Student: The target is DNA primase from Alphaproteobacteria, possibly just one domain of it: MTTETLPFRHIQFTTVNMACRQNLPSLLTAWLPDGRRVGDEWTARNPTRADRRPGSFKINIQTGRWADFATGDKGGDPVSLYAYLNGLSQGQAARELIETWGMDG

The starting design is an 86-residue minibinder: HLSRPLRRLRREIRRTAQTILRYLIAREARGAAGGSRDEAELLAEAFRNHNIALKLFRQAVRGVPGKRRESERYLRRAQRLLRRLQ

This is the structural model for those sequences.
Amino acid sequence: MTTETLPFRHIQFTTVNMACRQNLPSLLTAWLPDGRRVGDEWTARNPTRADRRPGSFKINIQTGRWADFATGDKGGDPVSLYAYLNGLSQGQAARELIETWGMDG
Amino acid sequence: HLSRPLRRLRREIRRTAQTILRYLIAREARGAAGGSRDEAELLAEAFRNHNIALKLFRQAVRGVPGKRRESERYLRRAQRLLRRLQ
Repeated sequence: MTTETLPFRHIQFTTVNMACRQNLPSLLTAWLPDGRRVGDEWTARNPTRADRRPGSFKINIQTGRWADFATGDKGGDPVSLYAYLNGLSQGQAARELIETWGMDG
Repeated sequence: HLSRPLRRLRREIRRTAQTILRYLIAREARGAAGGSRDEAELLAEAFRNHNIALKLFRQAVRGVPGKRRESERYLRRAQRLLRRLQ
């Protein structure tokens, strides 16, 4: 087992985002199990607020670009999505994606 | 720097997440008609328990008492559900 100090945030974000994108629909099923694929988007309830049904929270299944059209919250990649969903900084999200989801390349 | 019990829990969470992803990837490759409803229900319940375990793990890392053991309970529930898919 390789023991490494985690790299600078730039390196982690690019590598982690690429790893997430390889199987993003499967990953979104795990993260947002109440959601469904509608065309090229994952449509779900936004779990960070009292959103009772899917419709306004959408994630592009290829890129991970996402938006909540009810609130204007948005981001451009799977790391930012994971950070948003879990109340983490982007650095914490990237580290957790590596360490607990295996998104390390 | 995590304690040894927390490092072990992190490793098991990662192993469980990788198992879930393998099933999801295989299911996606088969398409909508390729999996049973029972398989989908078991997998969905496993996701929910795994996600709860991960949330509790974060609390344990912050030092909140009792959260490591609670995380382990939810993780074991996810693992049991995944074993039923085998």

What does the site look like?

Tutor: It is mostly helical, with neighbouring loops. On binder helix 1, I13, A17, L21, L24 and I25 lie along target T100, W101, L27, S26, T29 and N23, flanked by salt bridges. On binder helix 2, F47, H50, N51, L54 and R58 stretch from target A30 past W101 to N86 and E96. Every structure and effect on binding here is computed, a judgement from a predicted interface and not a measurement.

Student: What does I13→R do on binder helix 1?

Tutor: It underperforms the start by a wide margin in silico. Isoleucine rests against target T100, whereas arginine hydrogen-bonds to it. Binder R10 also loses its salt bridge to target E99, and R14 its hydrogen bond to the backbone of target I98. Another long cation may unsettle these neighbouring arginines.

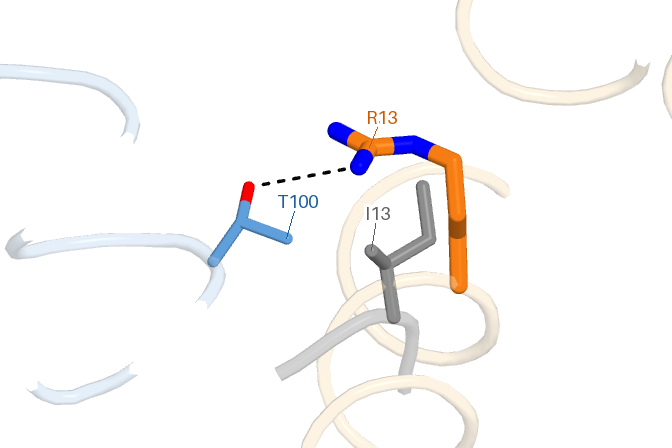
I13→R beside target T100, with the old side chain gray, the new one orange and target residues blue. In every panel, a dashed line is a polar contact in that particular model; the text goes by what most predictions agree on, which may be fewer bonds.

Student: How about N51→I with L54→K on helix 2?

Tutor: The pair is predicted to be very damaging. In the start, N51 hydrogen-bonds to the backbone of target A30, and L54 lies against target E96 and T100. The variant cannot be placed reliably on the target, so its contacts are unknown, and neither mutation can be blamed alone.

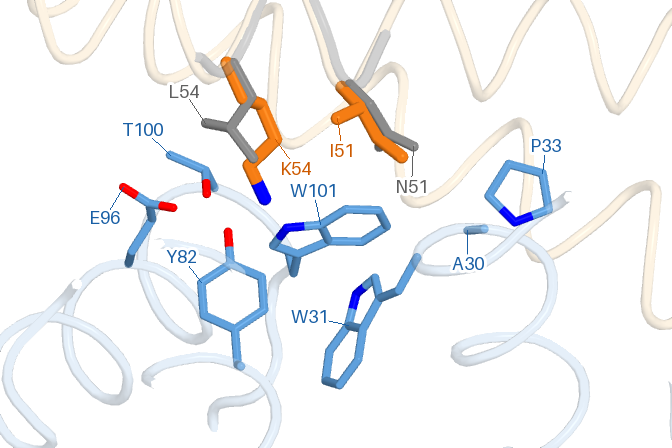
N51→I and L54→K overlaid on the earlier design's pose, near target A30, E96 and T100.

Student: And L24→M on helix 1?

Tutor: It underperforms the start in silico. Leucine touches target S26 and T29; methionine shifts to T29 and A30, and binder F47 loses contact with T29. Branched leucine may fit this spot better than a longer, more flexible chain.

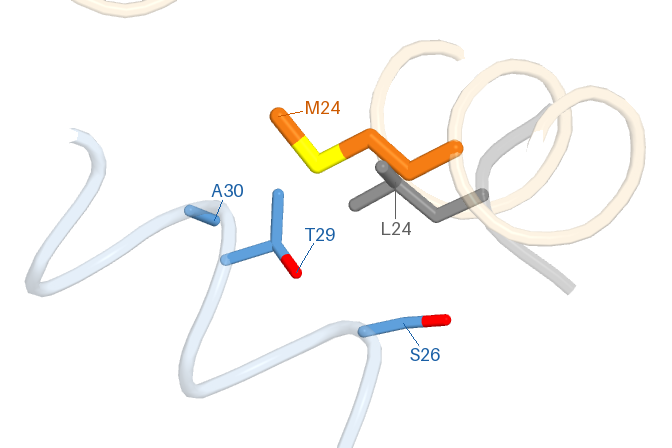
L24→M with target S26, T29 and A30.

Student: What happens with R58→W on helix 2?

Tutor: The predicted damage is large. Arginine hydrogen-bonds to target N86 and forms a salt bridge with E96. Tryptophan touches target L88 and hydrogen-bonds to E96, but that apparently cannot replace the charge pair and the bond to N86.

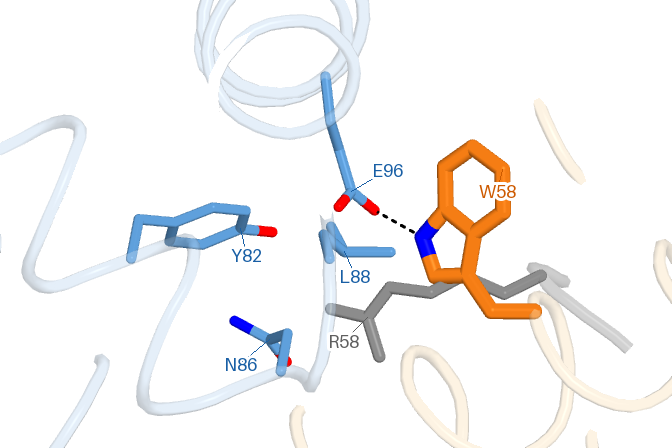
R58→W among target N86, L88 and E96.

Student: What about a small polar residue there, R58→N?

Tutor: It also underperforms badly in silico, and no dependable bound arrangement emerges. Asparagine is neutral and probably too short to span target N86 and E96 as arginine does. The start remains the current lead.

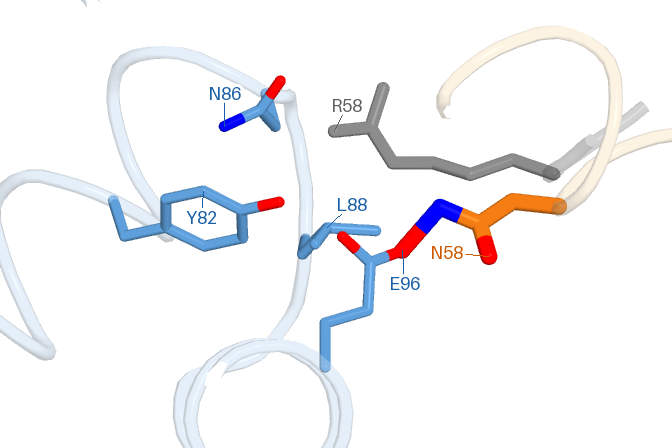
R58→N with target Y82, N86 and E96.

Student: How does N51→Q fare?

Tutor: It is predicted to be tolerated, about level with the start. The hydrogen bond to the backbone of target A30 disappears, and glutamine finds no lasting partner, while binder R14 gains contact with target G102. That bond seems dispensable, but variants that merely tie are not carried forward.

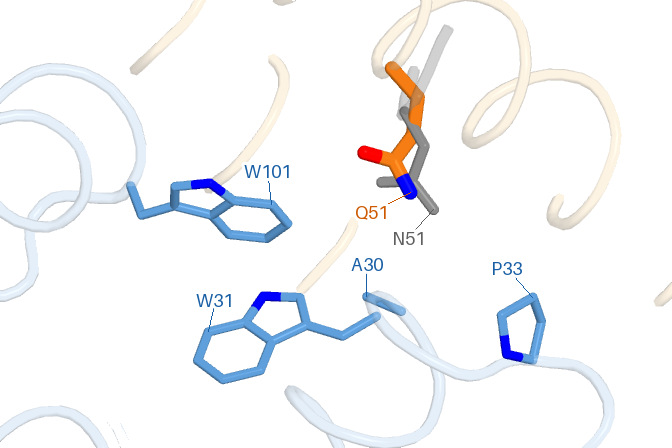
N51→Q near target A30, W31 and P33.

Student: Suppose I25→Q on helix 1 comes with N49→L on helix 2?

Tutor: That variant far outperforms the start in silico and becomes the current lead. Isoleucine only leans on target N23, while glutamine hydrogen-bonds to it, amide meeting amide. Binder F47 also gains contact with target P33. Position 49 has no consistent target contact either way, though leucine generally favors a helix more than asparagine does. Either mutation could contribute, and both are kept.

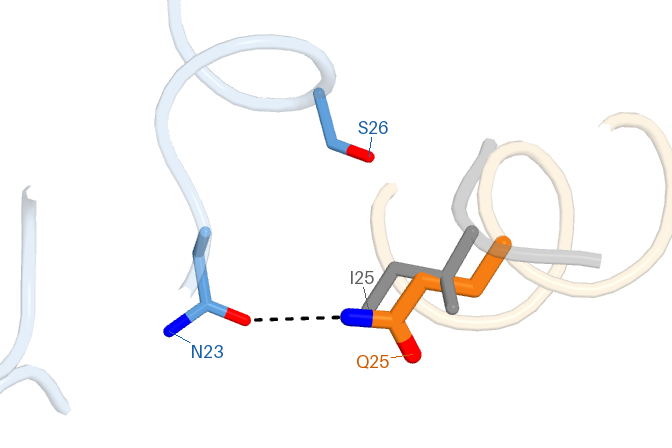
I25→Q beside target N23 and S26.

Student: On that background, what does R58→K do?

Tutor: It is predicted to be severely damaging. Lysine keeps the salt bridge with target E96 but gives up N86. Binder Q18 loses a hydrogen bond to the backbone of target W101, and F47 trades target T29 and P33 for W101. Gains elsewhere, including a salt bridge from binder E28 to target R37, do not compensate. Charge alone seems insufficient; arginine's branched tip may be needed to engage both partners.

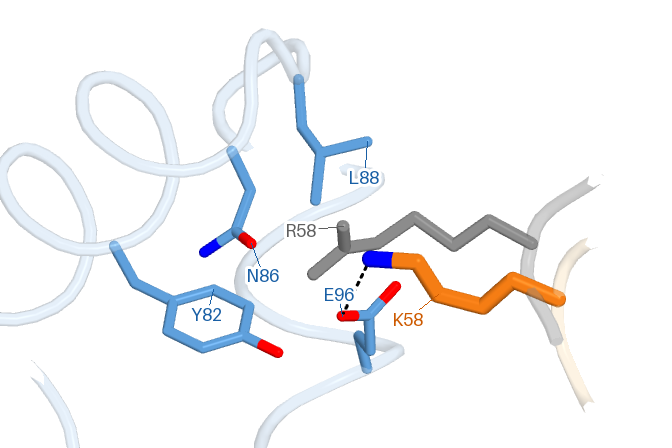
R58→K facing target N86 and E96.

Student: And K67→A on helix 3?

Tutor: It is neutral in silico and is not kept. Neither side chain has a stable contact with the target, so the interface probably has little use for this charge.

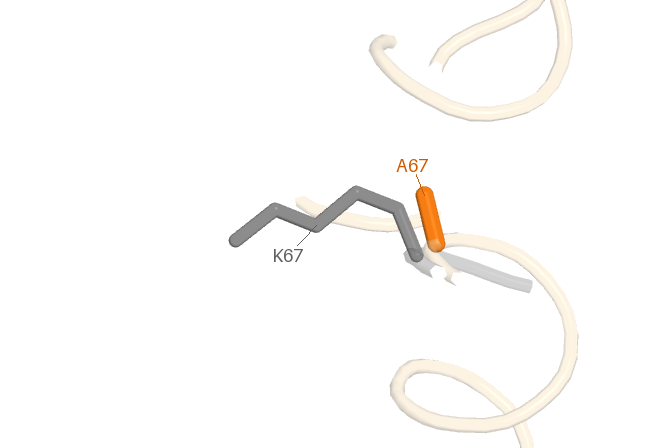
K67→A, with no target residue near enough to draw.

Student: What about F47→S on helix 2?

Tutor: This is predicted to be advantageous, and it joins the current lead. Phenylalanine touches target T29, A30 and P33; serine retains A30 and P33. Binder L24 gains a backbone hydrogen bond to target S26 and contact with A30, and binder A17 reaches target T100. Meanwhile, binder R10 lets go of target E99, and I13 loosens from target T100. Removing the ring may let the binder settle differently.

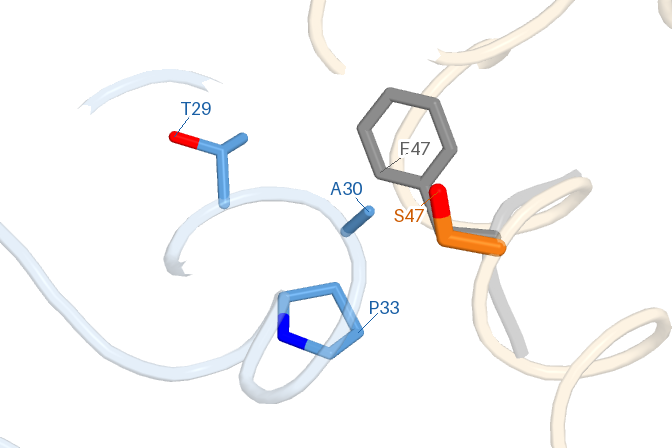
F47→S against target T29, A30 and P33.

Student: How do H1→Q, in the opening loop, and Q18→L, on helix 1, do together?

Tutor: They match the current lead in silico, so it stands. Position 1 has no regular target partner either way. Q18 only grazes target T100, W101 and G102, while leucine settles against W101, and binder R14 gains a hydrogen bond to the backbone of target I98. These additions bring no evident benefit.

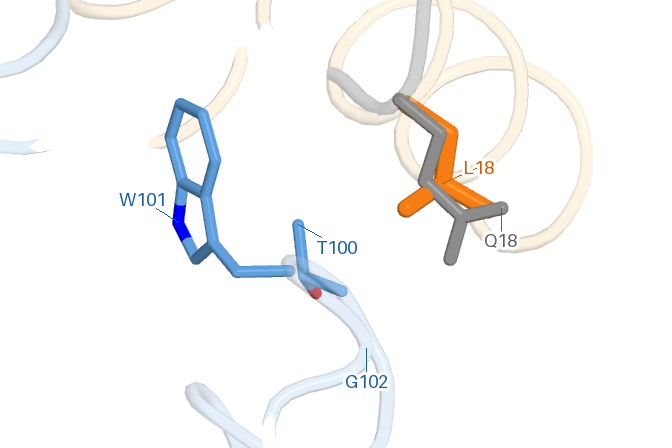
Q18→L near target T100, W101 and G102.

Student: What if I13→N and L54→N are combined?

Tutor: The prediction is that they are tolerated, without a gain. Position 13 only brushes target T100, before and after. At 54, packing against target E96 gives way to hydrogen bonds with Y82 and E96, while binder Q18 engages target W101 and the T100 backbone. Polar contacts plausibly make up for the lost packing.

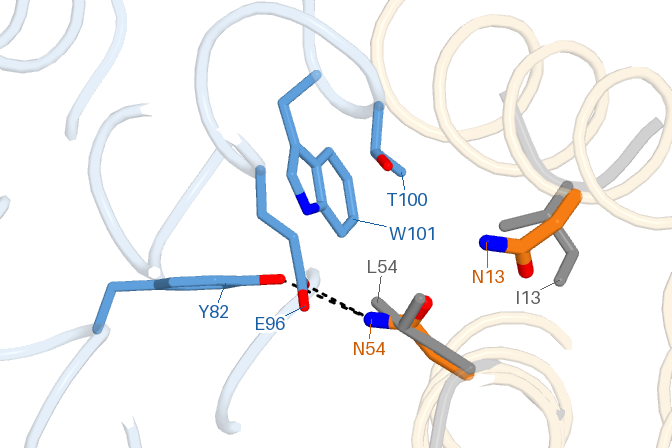
I13→N and L54→N with target Y82, E96 and T100.

Student: And Q79→E on helix 3?

Tutor: It makes no appreciable difference in silico. Neither residue holds on to the target, so the added negative charge is probably too remote to matter.

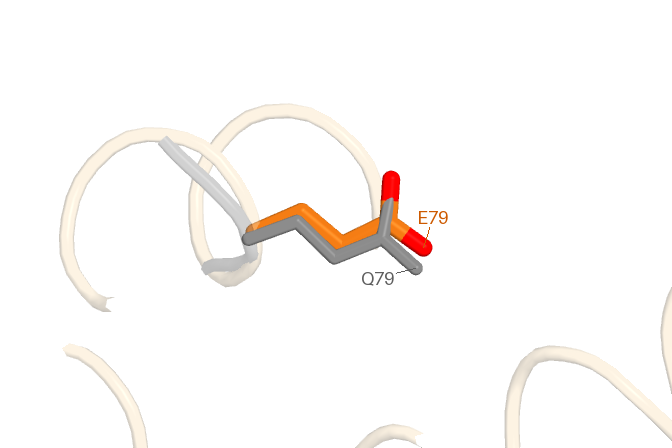
Q79→E, with no target residue close enough to show.

Student: What does Q18→R do?

Tutor: It comes out even with the current lead in silico. In place of glutamine's glancing contacts, arginine hydrogen-bonds to the backbone of target E99, and binder R14 gains a salt bridge with E99. The contacts don't explain why nothing improves.

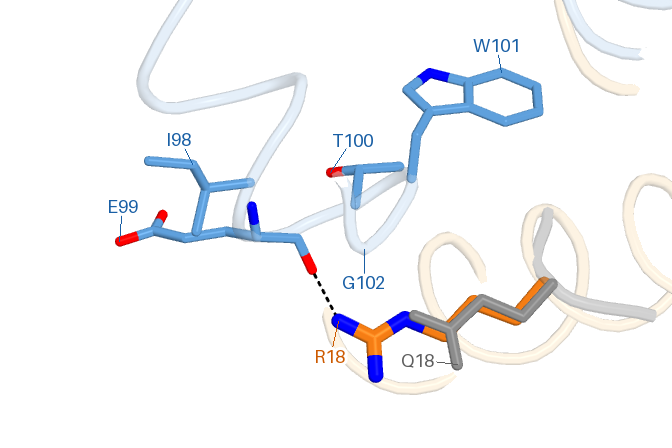
Q18→R beside target E99, T100 and W101.

Student: How about A44→L with R58→V, both on helix 2?

Tutor: That variant underperforms heavily in silico. Leucine makes fuller contact with target P33 than alanine does, but valine loses target N86 and E96 and scarcely reaches L88. Binder L54 also leaves target E96, and Q25 loses a backbone hydrogen bond to target S26. The other position 58 variants make arginine's loss the likely cause, although this pair doesn't isolate it.

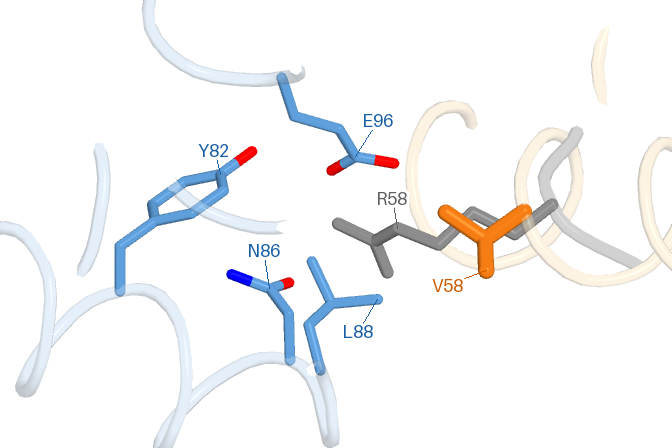
R58→V near target N86, L88 and E96.

Student: What happens with E28→H on helix 1?

Tutor: It is predicted to be tolerated, with no advantage. Both residues touch target P25. Histidine exchanges the salt bridge with target R37 for packing and a hydrogen bond at S26, while binder L24 loses its backbone bond to that serine. The trade appears roughly even.

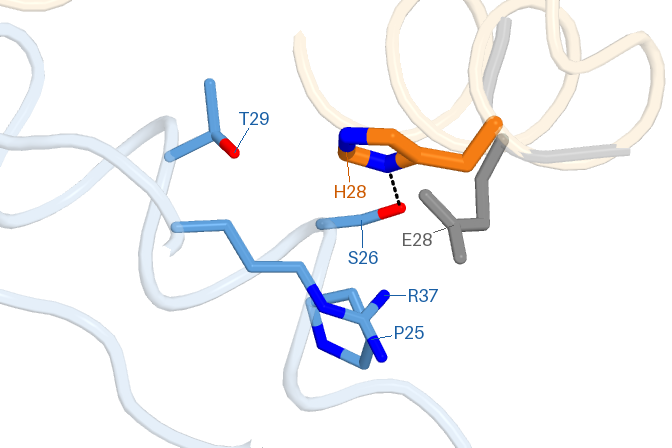
E28→H with target P25, S26 and R37.

Student: And N51→L?

Tutor: In silico it ties with the current lead. Asparagine hydrogen-bonds to the backbone of target A30 and W31, whereas leucine nestles against W31 and P33. This patch seems to accept nonpolar packing in place of hydrogen bonds.

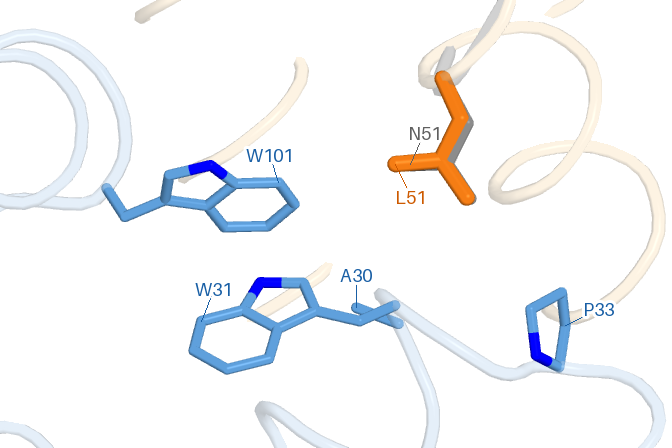
N51→L beside target A30, W31 and P33.

Student: Which design is best overall?

Tutor: The one carrying I25→Q, F47→S and N49→L. It far outperforms the start in silico, and its interface is predicted with confidence. Its sequence is: HLSRPLRRLRREIRRTAQTILRYLQAREARGAAGGSRDEAELLAEASRLHNIALKLFRQAVRGVPGKRRESERYLRRAQRLLRRLQ

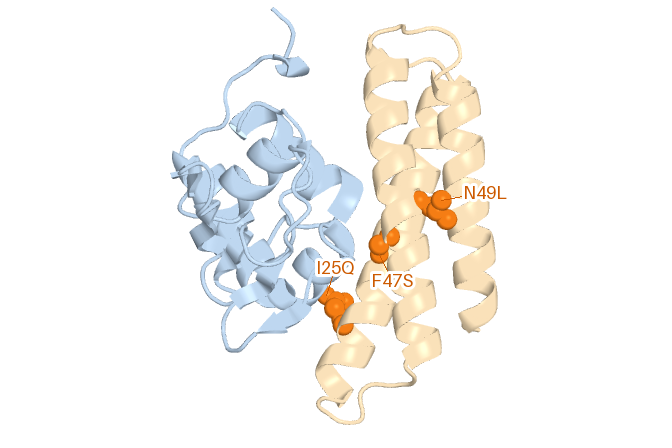
The whole final complex, with the target pale blue, the binder pale orange and side chains that differ from the start as orange spheres.

Student: So what does this target want from a binder?

Tutor: Most clearly, the predictions favor arginine at binder position 58, engaging target N86 and E96 together. Along helix 1, the best design sets nonpolar A17, L21 and L24 against target T100, W101 and the stretch from S26 to A30, with leucine preferred over methionine at 24. The predictions also favor small serine over phenylalanine at 47, beside target A30 and P33, and the combination of leucine at 49 with glutamine at 25, which hydrogen-bonds to target N23.

There is latitude at binder positions 18, 28 and 51, and away from the interface at 67 and 79. The predictions argue against replacing R58, even with lysine, and, at least on the starting background, against arginine at 13 or isoleucine at 51 paired with lysine at 54.